Designing a minibinder against a CheW-like domain

One isoleucine on a strand of our target meets both a strand and a helix of the starting binder. The target is a CheW-like domain-containing protein from Ignavibacteriota, and the binder has 75 residues. Every structure and binding outcome here comes from computation, not measurement.

Target: MLENENEIKNAQGLIIYEISKRKFCTDIAKINNILKMKYVELPETYNKSLVSKIIVDDYLYHLINISKLLILNQESLSEKTRLLLYDADGLKFYFLVDQIHHIVIHDTYYKDTEEILEPQLKSKYIKGTINFENSEVIILDLEKIGNEFIPKKPSSNSFHNQNSFPK

Starting binder: MEVNVNIKKVNKVKKILKEAQKEMKKNGGSAEEFEELFKDAFIEEYLGFDPKDVPKYMEKFFSKIAKLLIQLISD

The predicted pose of the binder on its target:
Amino acid sequence: MLENENEIKNAQGLIIYEISKRKFCTDIAKINNILKMKYVELPETYNKSLVSKIIVDDYLYHLINISKLLILNQESLSEKTRLLLYDADGLKFYFLVDQIHHIVIHDTYYKDTEEILEPQLKSKYIKGTINFENSEVIILDLEKIGNEFIPKKPSSNSFHNQNSFPK
Amino acid sequence: MEVNVNIKKVNKVKKILKEAQKEMKKNGGSAEEFEELFKDAFIEEYLGFDPKDVPKYMEKFFSKIAKLLIQLISD
Repeated sequence: MLENENEIKNAQGLIIYEISKRKFCTDIAKINNILKMKYVELPETYNKSLVSKIIVDDYLYHLINISKLLILNQESLSEKTRLLLYDADGLKFYFLVDQIHHIVIHDTYYKDTEEILEPQLKSKYIKGTINFENSEVIILDLEKIGNEFIPKKPSSNSFHNQNSFPK
Repeated sequence: MEVNVNIKKVNKVKKILKEAQKEMKKNGGSAEEFEELFKDAFIEEYLGFDPKDVPKYMEKFFSKIAKLLIQLISD
């Protein structure tokens, strides 16, 4: 006998944001903070390195430049610019988005092709795409990005926050 | 249950947030109490549902959405 719970479906929460005029998404469960740019100062090295550091509430965090990683043109800062904290999978780092478009929850919101439409976005850091409101939204693999670029401290059984340091 | 908050069209959400902030200033309370007040108001006034009728599997999504919206649209 096959059994399905109609009220329990693969509900998924997504935050849909823009970087370099392209829409990306991430599971909202993995985003733990959103900051306006007026509350922080970007490091001078932000445009020079894939990884830099930023101070938030007296703690030092890694900051990853996604547009630089994906070899996209960086946009100017604006009042819509936000910092998002990825805080999941043993990783904790901020990244900059040019604006946030939607926060959604969808009971039947699934997935489509893993095919990459733009050749310059052929990247191991992209899981695939979804179609949302007749627009392509790119699924960004922030876990893989963090694991590859955020230095890990040597630890046999770390139970501390390895990606955030007191100042 | 389906939720779509378009950040370009958040005036109603901003109004709901301001009313929750005013209520908390008048009565006092913790950050957690503020988040709960806003969450319930968002469910009722923006989505049009009675908070007590929210399915169990949706509770974690609404708690997360409320927290993120406060961060996104607060000054």

That isoleucine is the target's I105. The binder's N-terminal strand pairs with the target's H101 to I105, while its third helix lies across I105, I103, I28 and I34. Each step mutates the best binder so far, the incumbent. Mutations always belong to the binder, and the residues they contact belong to the target.

Step 1. We begin with E2K and F61P. E2, on the strand, rests against the target's H106, and F61, on the third helix, covers A11, Q12, G13 and I105. Predicted binding is essentially unchanged, and the incumbent stays. K2 only grazes I105, and P61 skims A11, I28 and I105. Proline usually strains a helix, yet this site appears to tolerate it.

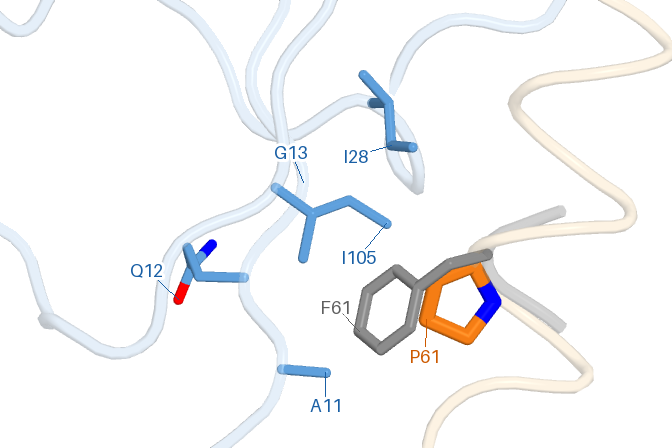
F61P near the target's A11, Q12, G13, I28 and I105, with the old side chain gray, the new one orange and target residues blue. Dashes in these pictures mark polar contacts in a single prediction; the text counts only contacts that most of the models share.

Step 2. Now E2K comes with N4V. E2 lies against H106, while N4 hydrogen-bonds to the target's H102 and E133 and touches V104. The modelled interaction holds about level, so neither is kept. K2 retains H106, and V4 sits against V104 and F132. Nonpolar contact from a strand-favoring valine may offset the lost hydrogen bonds.

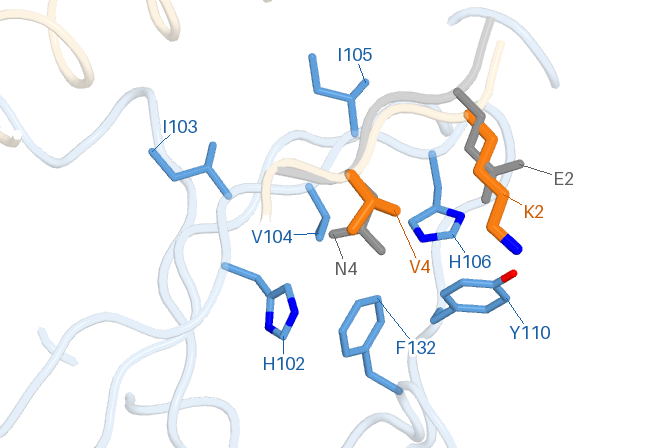
N4V and E2K beside the target's H102, V104, H106 and F132.

Step 3. Take I7Q and L69F. I7, just past the strand, touches the target's I100 and H101 and makes a backbone hydrogen bond with H101; L69 touches I103. The variant is a far poorer predicted binder. F69 still reaches I103, but Q7 has no stable contact, the pose shifts, and the binder's V3 loses I105. A polar side chain at position 7 may fail to anchor the strand, though the bulkier F69 could contribute.

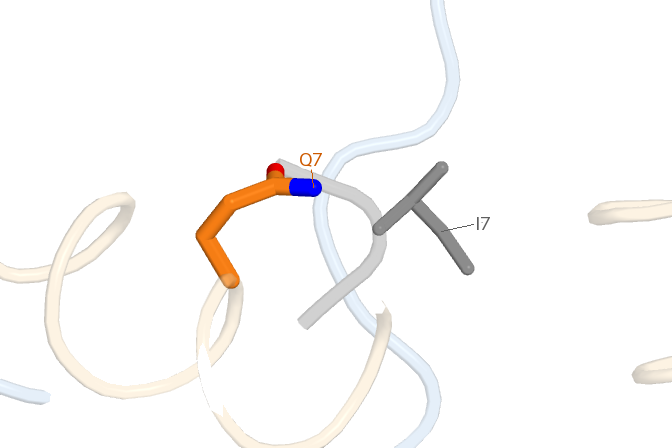
I7Q, with the old binder laid onto the new pose and no target residue close enough to draw.

Step 4. Next come V5P and I65L. V5 pairs its backbone with the target's I103, and I65 lies over I103 and I105. The modelled interaction gets weaker. In a shifted pose, P5 pairs with I105, displacing V3, and L65 moves to I28. Proline lacks the amide hydrogen that strand pairing uses, which plausibly explains the slipped register.

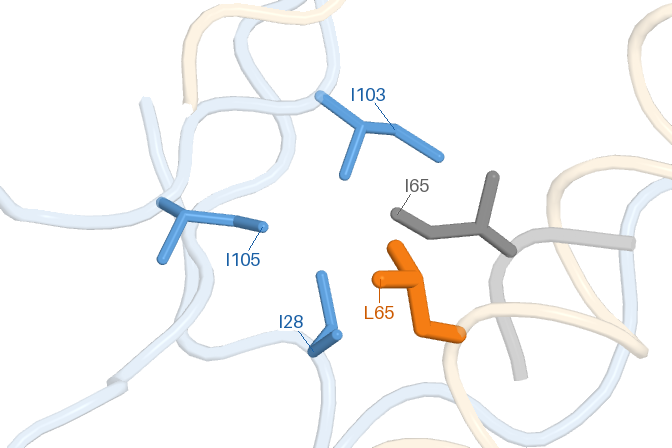
I65L with the target's I28, I103 and I105.

Step 5. Here we combine N4V, K8G, F61P and Q71Y. N4 hydrogen-bonds to H102 and E133, K8 brushes Q99 and H101, F61 covers A11 to G13 and I105, and Q71 hydrogen-bonds to N33 and the backbone of I34. Predicted binding is improved, and all four enter the new incumbent. V4 meets V104 and F132, G8 grazes H101, P61 touches I105, and Y71 lies against N33 and I34. N4V and F61P each appeared in neutral pairs, which hints at Y71 or G8, but nothing isolates the cause.

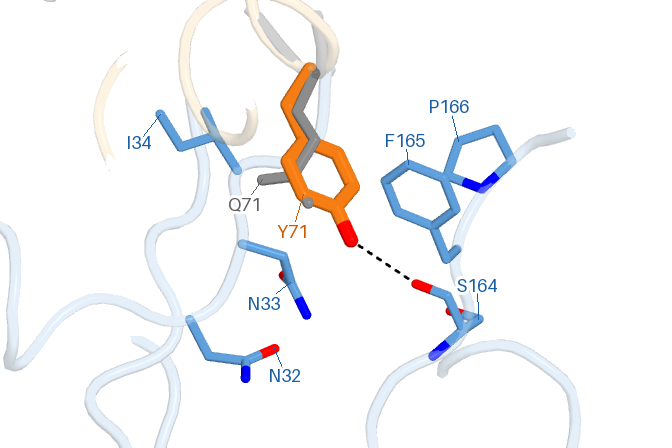
Q71Y beside the target's N32, N33 and I34.

Step 6. Consider V4I, V5L, A31L and E35A. V4 touches the target's V104 and F132, V5 pairs with I103, and the binder's A31 and E35, on the second helix, make no lasting contact. The set is computed to be unfavorable. I4 and L5 keep the same partners, and L31 and A35 stay off the target, so the contacts offer no explanation.

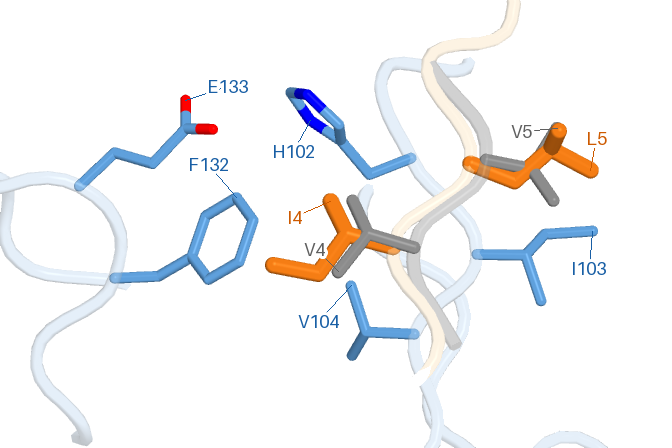
V4I and V5L along the target's H102, I103, V104 and F132.

Step 7. This step pairs I7Y with I65L. I7 now touches the target's I100, H101 and H102, and I65 covers I103 and I105. Predicted binding is sharply reduced. Y7 keeps I100 and the backbone bond and adds a hydrogen bond to R82, but no longer nestles against the histidines. L65 keeps its partners, while the binder's V3 loses side-chain contact with I105. Shape may matter more here than an extra hydrogen bond.

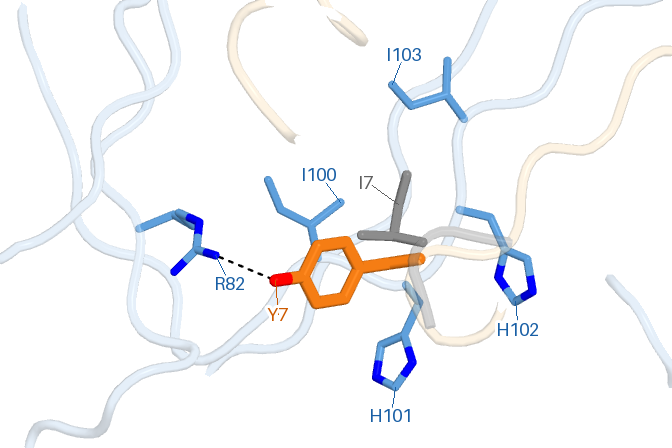
I7Y among the target's R82, I100, H101 and H102.

Step 8. We try E2H, V5Y, I7N and E35L. E2 rests on H106, V5 pairs with I103, I7 touches I100 to H102, and the binder's E35 is off the interface. The modelled interaction gets much weaker. N7 hydrogen-bonds to Q99 and the backbone of I100, Y5 leans on H102 and I103, and L35 finds no partner. H2 takes over the I105 pairing from V3, and the binder's M1 loses D107. The strand seems to be pulled out of alignment.

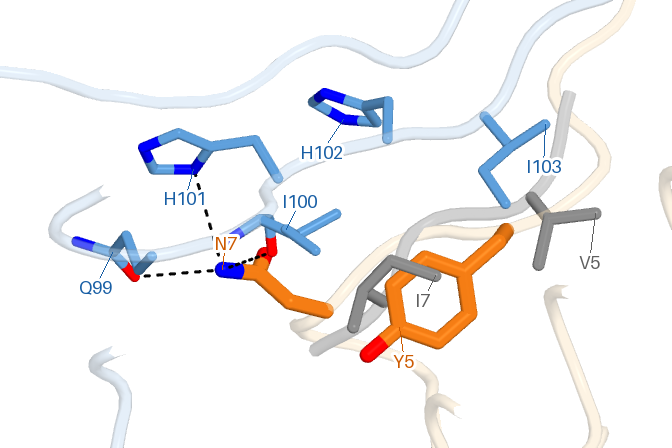
I7N and V5Y beside the target's Q99 to I103.

Step 9. The mutations are V3L, N6T, Y71I and D75W. V3 pairs with I105, N6 touches H102, Y71 lies against N33 and I34, and D75's backbone bonds to Y39. Together they make a much poorer predicted binder. L3 keeps I105, T6 gains a hydrogen bond to H102, and W75 rests on Y39. However, I71 reaches only I34, and the binder's M1 loses its bond to D107. Those losses may outweigh the gains.

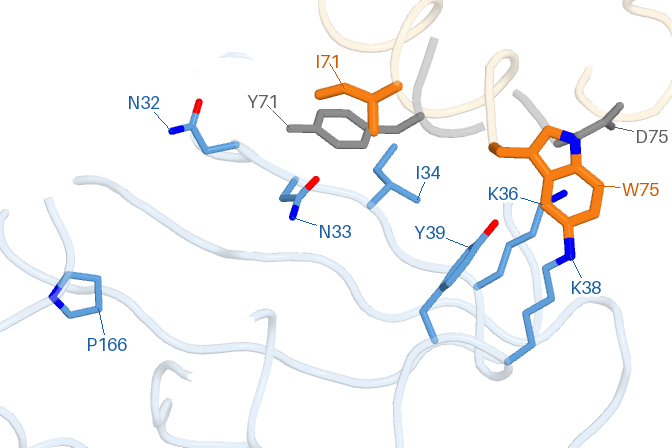
Y71I and D75W near the target's N33, I34, K36 and Y39.

Step 10. Now take N27K and I65M. The binder's N27, on the first helix, has no lasting target contact, while I65 covers I103 and I105. This is a better predicted binder, and both mutations carry forward. K27 stays off the interface, and M65 spans I103, V104 and I105. Flexible, unbranched methionine may fit this hydrophobic ridge more closely, although an indirect effect of K27 remains possible.

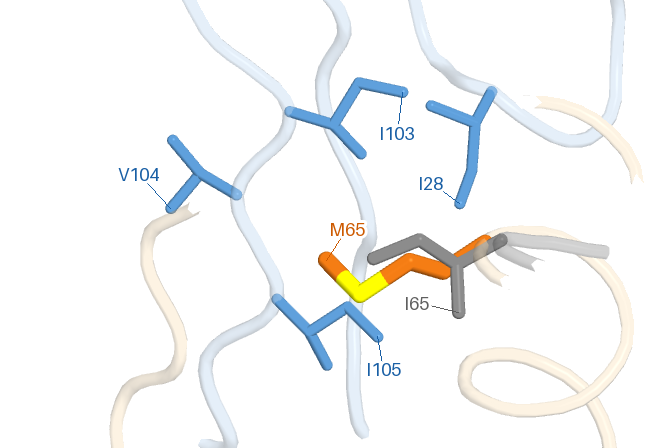
I65M with the target's I28, I103, V104 and I105.

Step 11. We turn to Y57T, P61D, M65Y and D75K. Y57 lies along the target's K9 to A11 and hydrogen-bonds to D107, P61 touches A11 and I105, M65 spans I103 to I105, and D75 brushes K36 and Y39. The combination is computed to be highly unfavorable. No reliable bound arrangement emerges. Shrinking Y57, putting a charge beside I105 and crowding position 65 could each disrupt the helix's contact face.

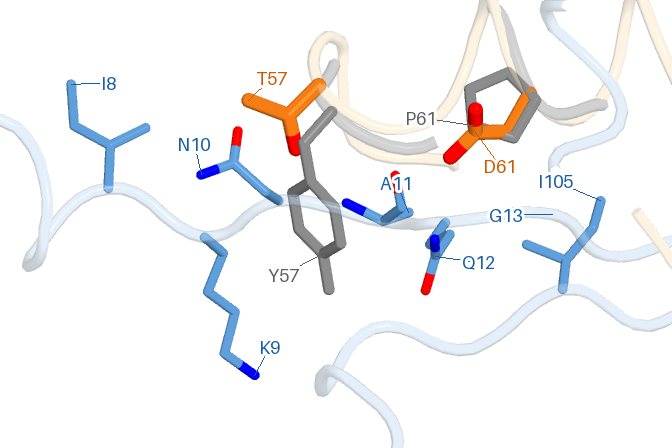
Y57T and P61D, laid onto the earlier design's pose, near the target's K9, N10, A11 and I105.

Step 12. Next are E2R, V5Y, Y71F and D75G. E2 now hydrogen-bonds to the target's Y110, V5 pairs with I103, Y71 touches N33 and I34, and D75 is peripheral. Predicted binding is greatly reduced. R2 trades Y110 for H106 and F132, Y5 and F71 keep their partners, and G75 remains marginal. The binder's V4 and I7 both lose H102, perhaps because a bulky residue between them distorts the strand.

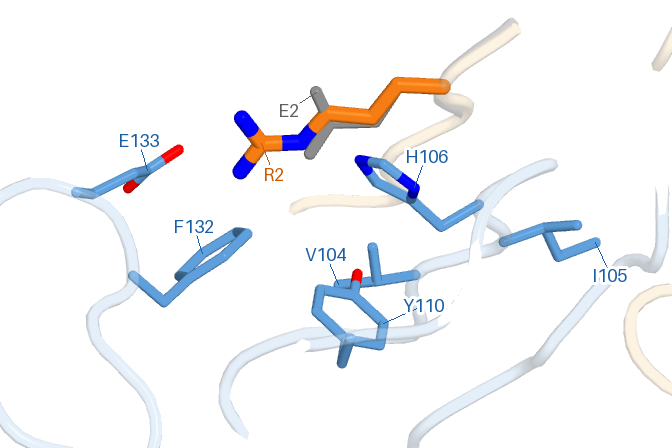
E2R near the target's H106, Y110 and F132.

Step 13. Here we have L17A and M58Y. The binder's L17 makes no lasting contact, and M58 touches the target's I105. Predicted binding hardly moves, and the incumbent remains. A17 stays off the target, while Y58 keeps I105, adds A11, and hydrogen-bonds to the side chain and backbone of D107. Exposed hydrogen bonds compete with water, which may be why they bring no net gain.

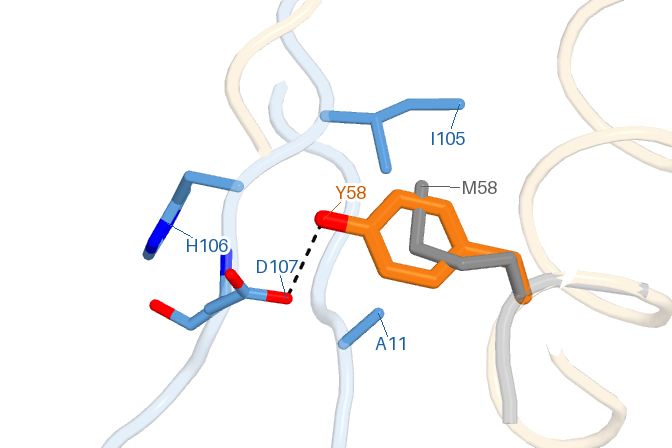
M58Y beside the target's A11, I105 and D107.

Step 14. Consider N11D and S74G. The binder's N11 is away from the interface, and S74 bonds through its backbone to the target's K36. The pair is computed to be about neutral and is not kept. D11 finds no partner, and G74 preserves the K36 bond, presumably because that bond needs no side chain.

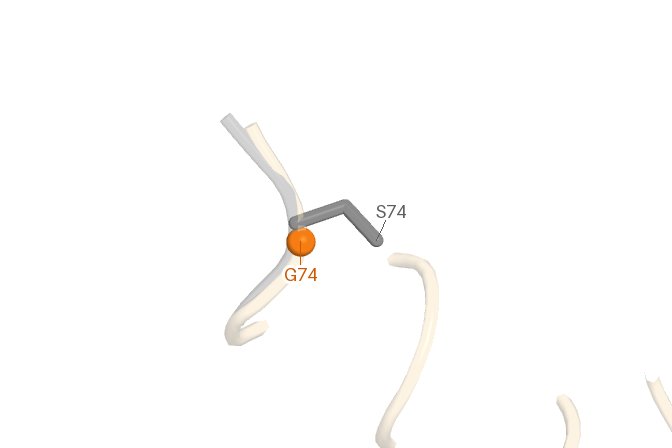
S74G, with no target residue close enough to draw.

Step 15. We apply V5L, K64R, K67R and L72F. V5 pairs with I103, K64 rests on I28 and A29 and bonds to the backbone of I31, K67 grazes N32, and L72 sits among I34, I100 and I103. The modelled interaction gets far weaker. L5 keeps its pairing, R64 adds backbone bonds to I28 and A29, and R67 bonds to N32. F72, though, retains only I100. A rigid ring may fit this hydrophobic hollow poorly, and L5 is also suspect.

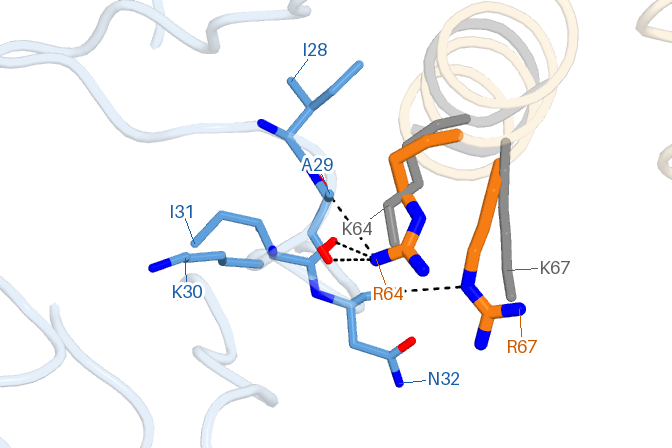
K64R and K67R beside the target's I28, A29, I31 and N32.

Step 16. Take E2K, N6Y, Y57F and Y71M. E2 hydrogen-bonds to Y110, N6 touches H102, Y57 bonds to D107, and Y71 lies against N33 and I34. The result is a poorer predicted binder. Y6 adds a hydrogen bond to E133 and M71 keeps its partners, but K2 exchanges Y110 for H106. F57 stays in place without the hydroxyl that bonded to D107. The lost polar links may account for the decline.

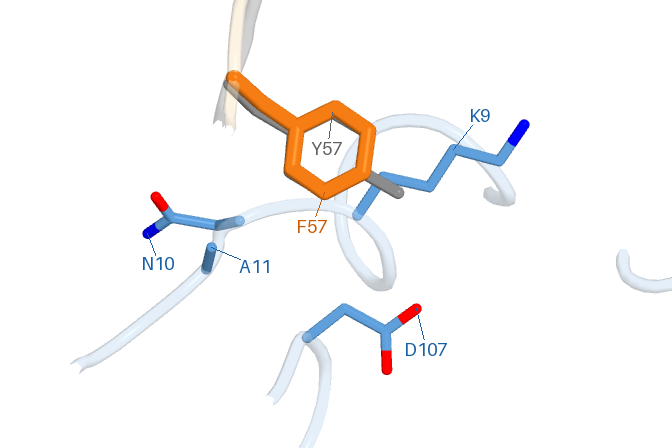
Y57F with the target's K9, N10, A11 and D107.

Step 17. We try M1F and F62S. M1 holds the target's D107 through backbone hydrogen bonds, and F62 touches I105. Predicted binding is severely reduced. The model cannot place the binder with confidence. Serine removes a large hydrophobic group that may support both the interface and the binder's fold, though M1F cannot be excluded.

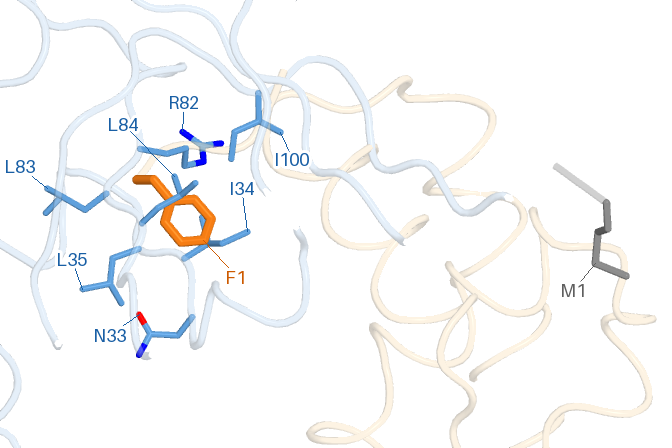
M1F, laid onto the earlier design's pose, with the target's N33, I34, L35, R82 and I100.

The best design is the incumbent from step 10, carrying N4V, K8G, N27K, F61P, I65M and Q71Y. It is a better predicted binder than the start, with a confidently modelled interface.

Final binder: MEVVVNIGKVNKVKKILKEAQKEMKKKGGSAEEFEELFKDAFIEEYLGFDPKDVPKYMEKPFSKMAKLLIYLISD

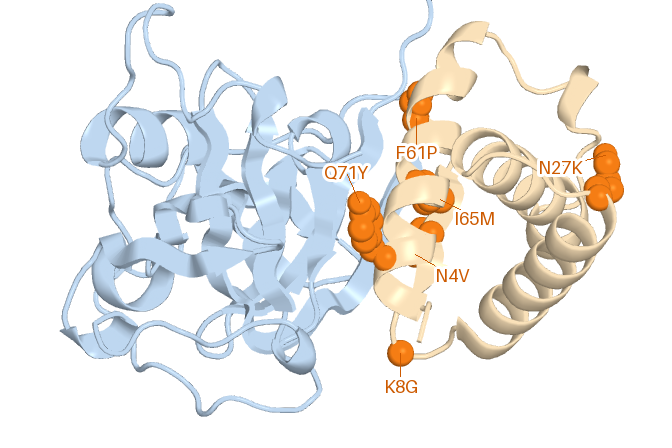
The final complex, with the target pale blue, the binder pale orange and side chains that differ from the start as orange spheres.

So what does this target want? The predictions favor a strand held in register, with binder positions 1, 3, 5 and 7 making backbone bonds to the target's D107, I105, I103 and H101. They favor valine at 5 and isoleucine at 7: every variant replacing either fares worse, though always alongside other mutations. Valine at 4 suits the target's V104 and F132.

On the third helix, they favor hydrophobic cover for the target's I103 and I105, supplied by the binder's M58, F62, M65 and L69, with L68 and L72 extending it to I34. At the edges, they favor tyrosine at 57 to bond with the target's D107 and tyrosine at 71 against N33 and I34. Positions 58, 61 and 74 allow some variation.

The predictions argue against proline or bulk at 5, polar or aromatic residues at 7, and charged or small polar groups over the target's I105. Extra peripheral hydrogen bonds are not predicted to make up for disturbed strand pairing or a poorer hydrophobic fit.